# A minibinder on the strand edge of an Alteromonadales thioesterase

The binder covers an exposed strand of an Alteromonadales thioesterase, the loop that follows it and the face of a neighbouring helix. All structures here are computed, so every effect on binding is a prediction rather than a measurement.

Target sequence: MSRLIEKIKPRFNDTDALAHINNTVIPVWCEAAREPIFEIFNPGMNIEQWNLIVAGYEVQLNAPSYFGREIRVETWVSKLGNASFEVSQALFQDDKQFALQKTTMVHFDYQANKSAPIPVAIRAQLQQLS

Starting binder, 67 residues: GLRPFANGARYRITVERDPDGDPDTWVVRAFVEYGDREELVEEVYFRIPNQAYLNDAFAEVYDRVNQ

At the start, binder Tyr11, Ile13 and Val15 pair through their backbones with target Val59, Tyr57 and Ala55. The binder's helix lays Leu54, Asn55, Phe58, Ala59 and Tyr62 across that strand and the target helix carrying Asn23, Thr24 and Pro27. Each trial mutates the working design, initially this starting binder.

## The helix face and its flanking loop

Trial 1 combines p.Tyr11Phe, p.Leu54Phe and p.Ala59Tyr, and the variant is predicted to bind more weakly than the working design. No reliable pose emerges. Binder Tyr11, which lies against target Leu61, loses only a hydroxyl, while the helix gains bulk where Leu54 meets target Val54, Gly56 and Tyr57 and where Ala59 meets target Thr24. Crowding is a plausible cause.

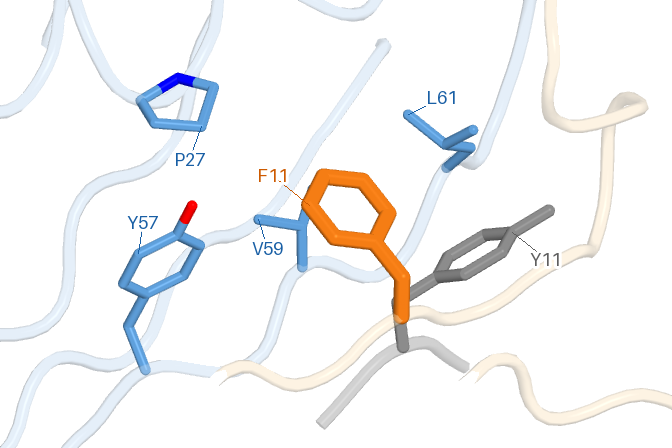
The p.Tyr11Phe site with target Pro27, Tyr57, Val59 and Leu61; close-ups show old side chains in gray, new ones in orange and target residues in blue. These views use one predicted model apiece and draw its polar contacts as dashes; the discussion ignores those that don't recur across predictions.

In trial 2, p.Arg3Ala with p.Asn55Ser is expected to leave the binder less able to bind. Binder Arg3 only grazes target Asp16 and His20, whereas Asn55 hydrogen-bonds to target Tyr57. The shorter serine may not reach that partner, though the variant's placement is too uncertain to tell.

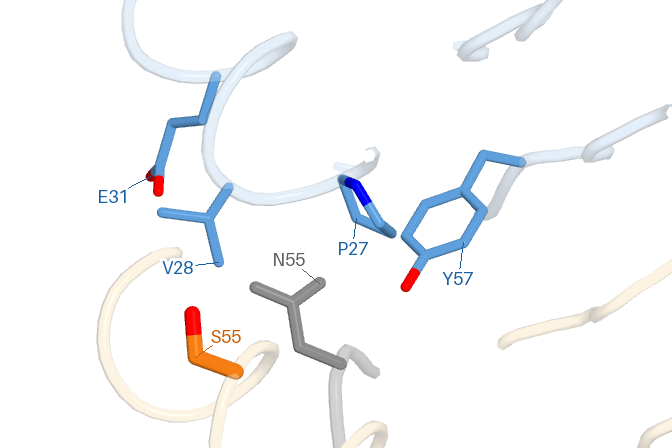
The p.Asn55Ser variant laid onto the earlier pose, with target Pro27, Val28, Glu31 and Tyr57.

Trial 3 introduces p.Phe5Leu and p.Phe58Leu, which decrease predicted affinity. Binder Phe5 rests on target Pro64, and Phe58 fills a largely nonpolar patch formed by target Thr24, Pro27, Tyr57 and Val59. Leucine keeps the hydrophobic character but lacks the broad, flat ring, and the model finds no convincing complex.

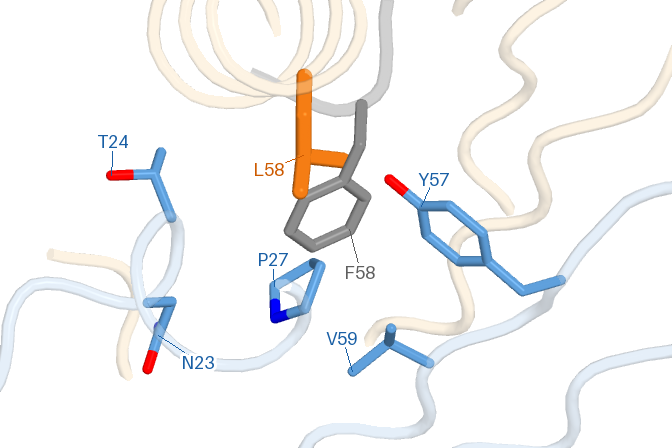
The p.Phe58Leu site with target Thr24, Pro27, Tyr57 and Val59.

With p.Ala6Ser, p.Arg10Tyr and p.Phe58Ile in trial 4, computed affinity falls. Binder Ala6 is peripheral, but tyrosine cannot replace the salt bridge from Arg10 to target Glu58, and β-branched isoleucine is an awkward substitute for a ring on a helix. Either could contribute, and the new contacts are unresolved.

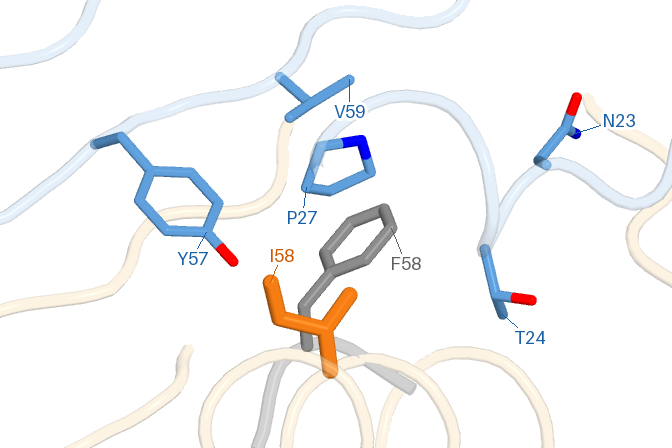
The p.Phe58Ile site with target Thr24, Pro27, Tyr57 and Val59.

## Around target Tyr57

For trial 5, p.Arg3Glu and p.Ile13Thr are predicted to hinder binding severely. Binder Ile13 both pairs with the backbone of target Tyr57 and leans on that residue. Threonine suits a strand but offers less nonpolar surface, while the glutamate puts negative charge near target Asp16. Without a dependable pose, both explanations remain inferences.

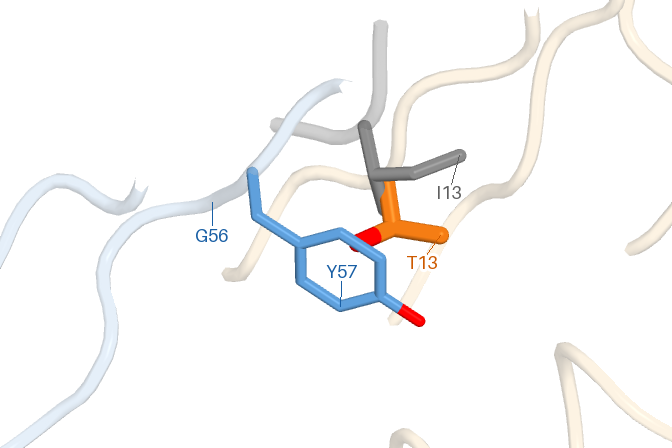
The p.Ile13Thr site with target Gly56 and Tyr57.

The trial 6 variant, p.Leu54Tyr with p.Asn55Gln, is modelled as a weaker binder than the working design. Both binder positions contact target Tyr57, and both side chains grow. Glutamine keeps the amide but carries it farther out, which may spoil the hydrogen bond. The docking is uncertain.

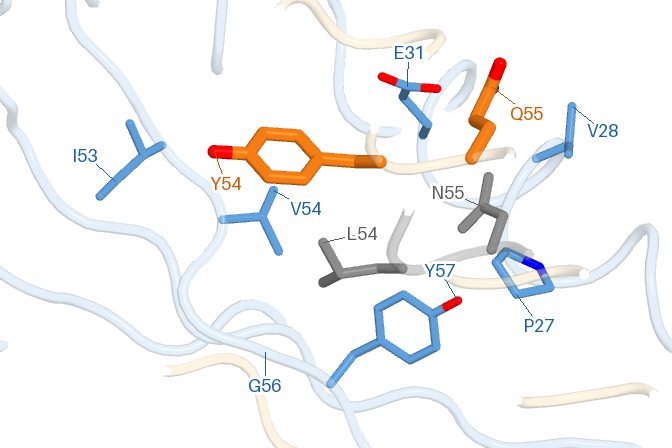
The p.Leu54Tyr and p.Asn55Gln variant laid onto the earlier pose, with target Pro27, Val54, Gly56 and Tyr57.

Trial 7 brings p.Tyr11Lys, p.Arg12Glu and p.Phe58Tyr, and is expected to leave the binder far less able to bind. The mutations put a charge beside target Leu61, an acid near target Glu58 and a hydroxyl into the patch around target Val59. Each is a possible liability, and the model cannot settle on a binding mode.

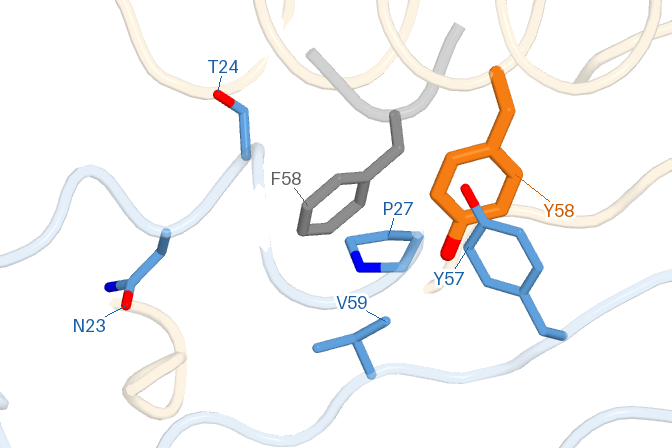
The p.Phe58Tyr variant laid onto the earlier pose, with target Thr24, Pro27, Tyr57 and Val59.

In trial 8, introducing p.Ala9Leu and p.Asn55Asp greatly increases predicted affinity. Binder Asp55 keeps a hydrogen bond to target Tyr57 and now touches Pro27; a carboxylate of asparagine's length is a good acceptor for a tyrosine hydroxyl. Binder Leu9 makes no lasting target contact.

The pose also shifts. Binder Tyr11 trades its backbone pairing with target Val59 for Leu61 and adds a backbone hydrogen bond to Gln60. Binder Arg10 gives up its salt bridge with target Glu58 and moves against Asn62. The gain may come from this new strand register, and neither mutation can be credited alone. Both enter the working design.

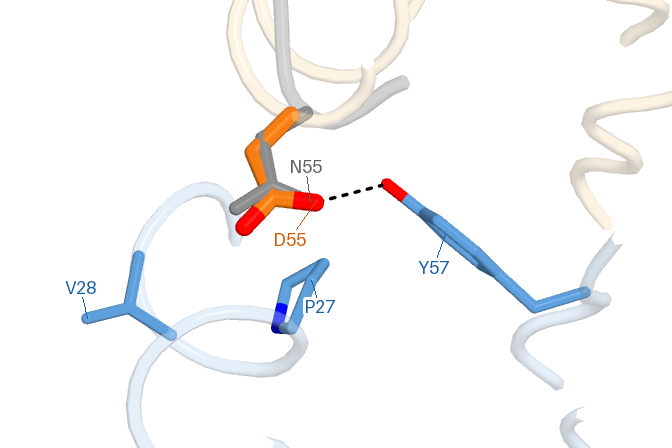
The p.Asn55Asp site with target Pro27, Val28 and Tyr57.

## Along the binder helix

With p.Gln51Arg, p.Leu54Gln and p.Asp63Leu in trial 9, computed affinity drops sharply. In the shifted pose, binder Gln51 and Leu54 both touch target Val54, and Gln51 hydrogen-bonds to its backbone; Asp63 only skims target Thr24. A long cation and a polar amide may cover the valine poorly, but no trustworthy pose shows this.

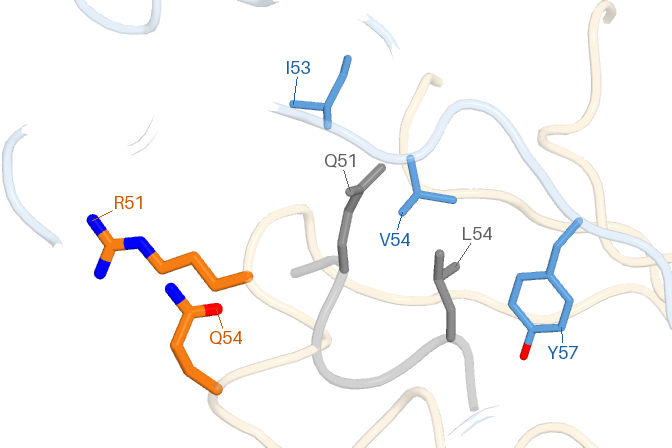
The p.Leu54Gln and p.Gln51Arg variant laid onto the earlier pose, with target Ile53, Val54 and Tyr57.

Trial 10 pairs p.Phe58Met with p.Tyr62His, which are predicted to hinder binding greatly. Binder Tyr62 lies across target Asn23, Thr24 and Leu61 and hydrogen-bonds to Asn23, one helical turn from Phe58. A flexible chain and a smaller, more polar ring probably fill this surface less well. The variant cannot be placed with confidence.

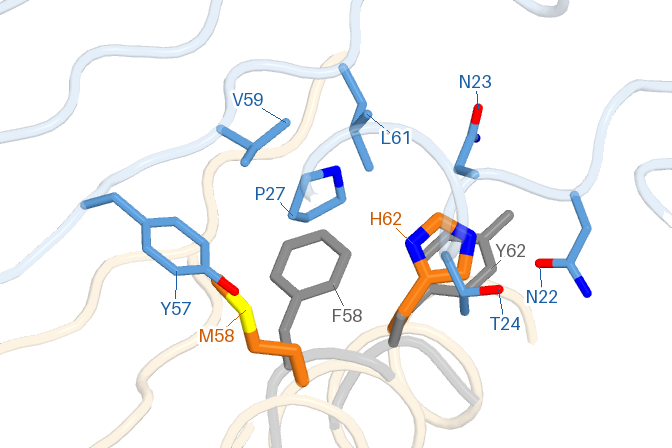
The p.Tyr62His and p.Phe58Met variant laid onto the earlier pose, with target Asn23, Thr24, Pro27, Tyr57, Val59 and Leu61.

Set against the working design, the trial 11 variant with p.Arg12Tyr, p.Phe58Glu and p.Ala59Ile is a much weaker binder in the model. It removes the salt bridge that binder Arg12 now makes with target Glu58, puts an acid at the nonpolar patch and adds bulk against target Thr24. Any of these could explain why no clear pose forms.

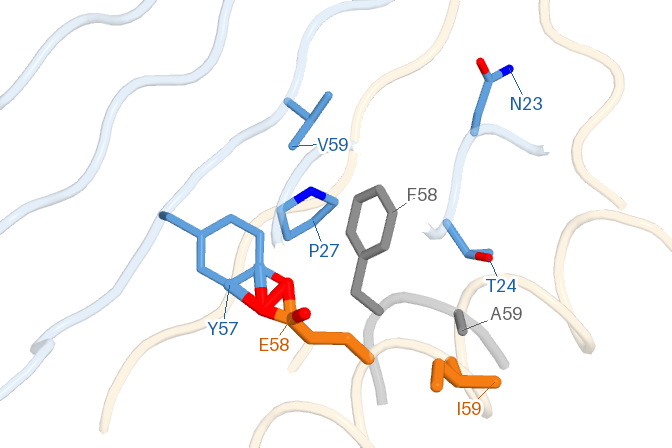
The p.Phe58Glu and p.Ala59Ile sites with target Thr24, Pro27, Tyr57 and Val59.

## The two ends of the target strand

In trial 12, p.Phe5Leu, p.Arg10Ser and p.Phe46Tyr are expected to leave the binder better able to bind. Binder Ser10 stays against target Asn62 and adds a hydrogen bond to it, a natural fit for a short polar side chain. Binder Leu5 keeps target Asn62, Ala63 and Pro64 but lets go of Leu61. Binder position 46 stays clear of the target, and binder Tyr62 loses its hydrogen bond to target Asn23.

The serine is an appealing explanation, though it is not isolated. Because p.Phe5Leu also appeared in trial 3, its value may depend on context. All three mutations are carried forward.

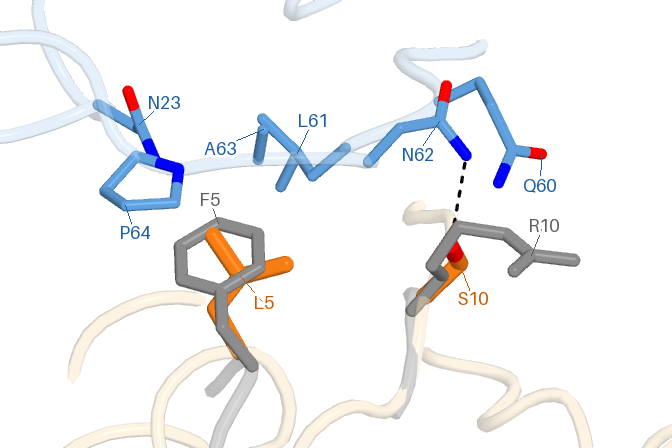
The p.Phe5Leu and p.Arg10Ser sites with target Leu61, Asn62, Ala63 and Pro64.

Trial 13 introduces p.Ser10Leu, p.Tyr11Pro and p.Gln51Met, which greatly decrease predicted affinity. Binder Leu10 spreads over target Leu61 to Ala63 but loses the hydrogen bond to Asn62. Binder Met51 touches target Ile53 and Val54 without bonding to the Val54 backbone, and binder Leu54 loses contact with that valine. Binder Pro11 retains backbone bonding in the model, although proline has no amide hydrogen to donate. The added nonpolar contact apparently cannot offset these losses.

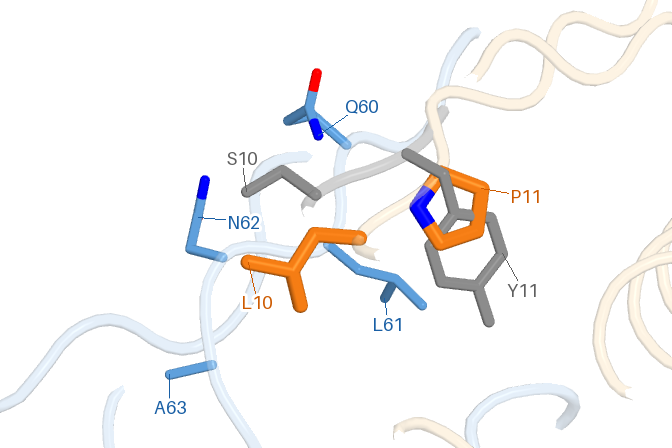
The p.Ser10Leu and p.Tyr11Pro sites with target Gln60, Leu61, Asn62 and Ala63.

With p.Gly1Ser and p.Gln51Glu in trial 14, computed affinity is roughly maintained. Binder position 1 has no persistent target contact either way. Binder Glu51, shaped much like glutamine, keeps the hydrogen bond to the target Val54 backbone and also touches Ile53, suggesting that this site tolerates an acid. The working design is unchanged.

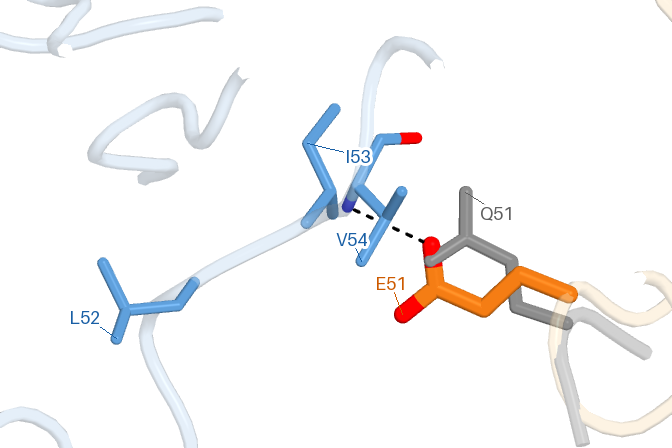
The p.Gln51Glu site with target Leu52, Ile53 and Val54.

In trial 15, p.Tyr11Leu with p.Asp24Phe is predicted to be about neutral for binding. Binder Leu11 still pairs with and rests against target Leu61, though the backbone bond to Gln60 goes, and binder position 24 remains off the interface. An aromatic ring therefore seems dispensable at position 11 in this pose. Neither mutation is kept.

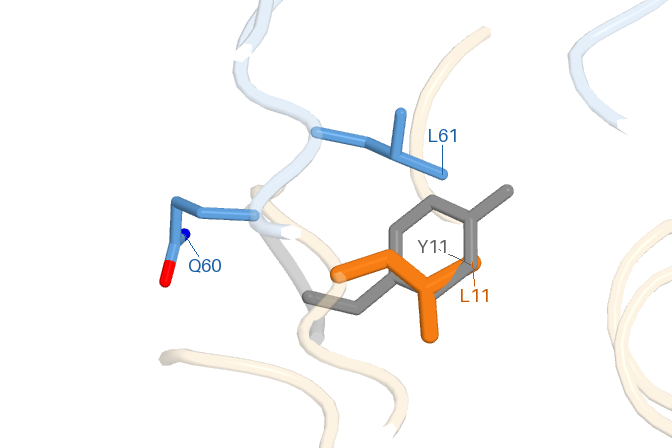
The p.Tyr11Leu site with target Gln60 and Leu61.

## The polar rim and the helix contacts

The trial 16 variant, with p.Ser10Leu, p.Glu33Thr and p.Ala59Thr, is modelled as a far weaker binder than the working design. Binder Leu10 touches target Asn62 without a hydrogen bond, and the shorter binder Thr33 loses the bond that glutamate made to target Gln60. Binder Thr59 still meets target Thr24. The lost polar contacts are a likely cost, and binder Tyr62 regaining its bond to target Asn23 does not compensate.

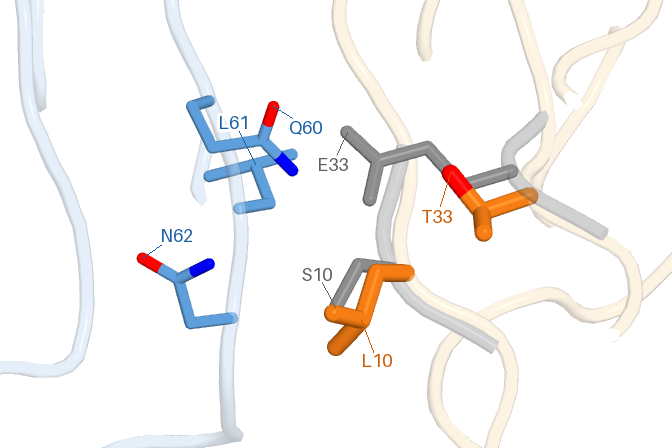
The p.Ser10Leu and p.Glu33Thr sites with target Gln60, Leu61 and Asn62.

Trial 17 combines p.Leu54Tyr and p.Asp63Asn, and is expected to leave the binder much less able to bind. Binder Tyr54 reaches target Tyr57 as well as Val54, while binder Gln51 no longer rests against that valine. Binder position 63 still only brushes target Thr24. The ring may disturb its neighbours, but with other contacts gained, the interface does not explain so large a loss.

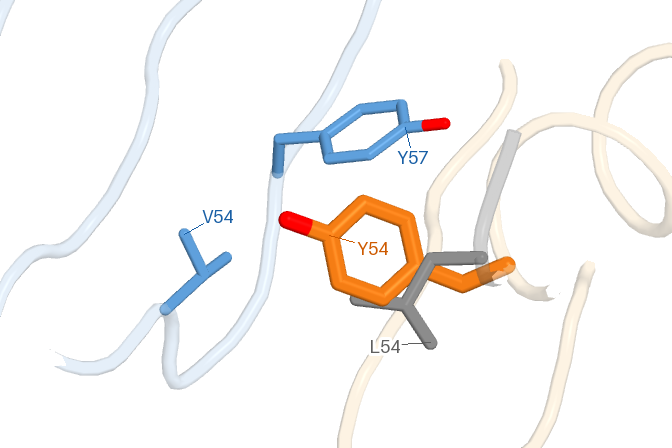
The p.Leu54Tyr site with target Val54 and Tyr57.

## What this surface asks of a binder

The best design overall comes from trial 12. It carries p.Phe5Leu, p.Ala9Leu, p.Arg10Ser, p.Phe46Tyr and p.Asn55Asp, has a confidently modelled interface and is predicted to bind far better than the start.

Final binder: GLRPLANGLSYRITVERDPDGDPDTWVVRAFVEYGDREELVEEVYYRIPNQAYLDDAFAEVYDRVNQ

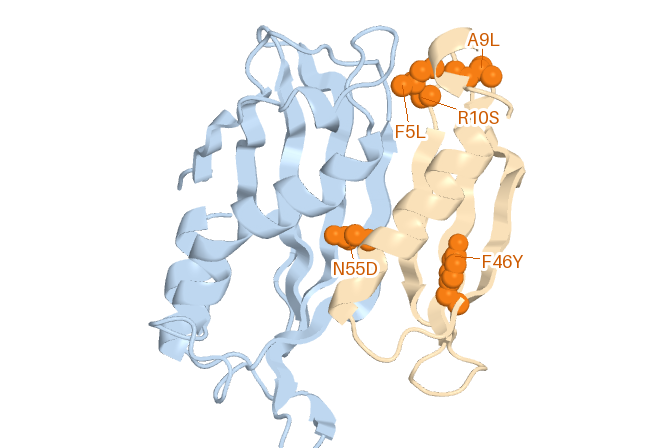
The whole final complex, with the target in pale blue, the binder in pale orange and side chains that differ from the start as orange spheres.

The predictions favor a strand that pairs binder positions 11, 13 and 15 with target Leu61, Val59 and Tyr57, with tyrosine or leucine at 11. Around it, they favor well-matched polar partners: binder Ser10 for target Asn62, Arg12 for target Glu58 and Glu33 for target Gln60. Binder Leu5 covers the target loop through Pro64.

On the binder helix, they favor Phe58 over target Thr24, Pro27, Tyr57 and Val59, with Tyr62 alongside and a small Ala59 against target Thr24. Binder Asp55 supplies a short acceptor for target Tyr57, while Leu54 and a glutamine or glutamate at 51 cover target Val54.

The changes to avoid, on these predictions, are replacing binder Phe58, enlarging Ala59, putting a ring or an amide at 54, placing lysine or proline at 11, and trading the hydrogen bonds at 10 and 51 for hydrophobic bulk. Every trial changes several residues at once, so these preferences are inferred from combinations rather than established for single mutations.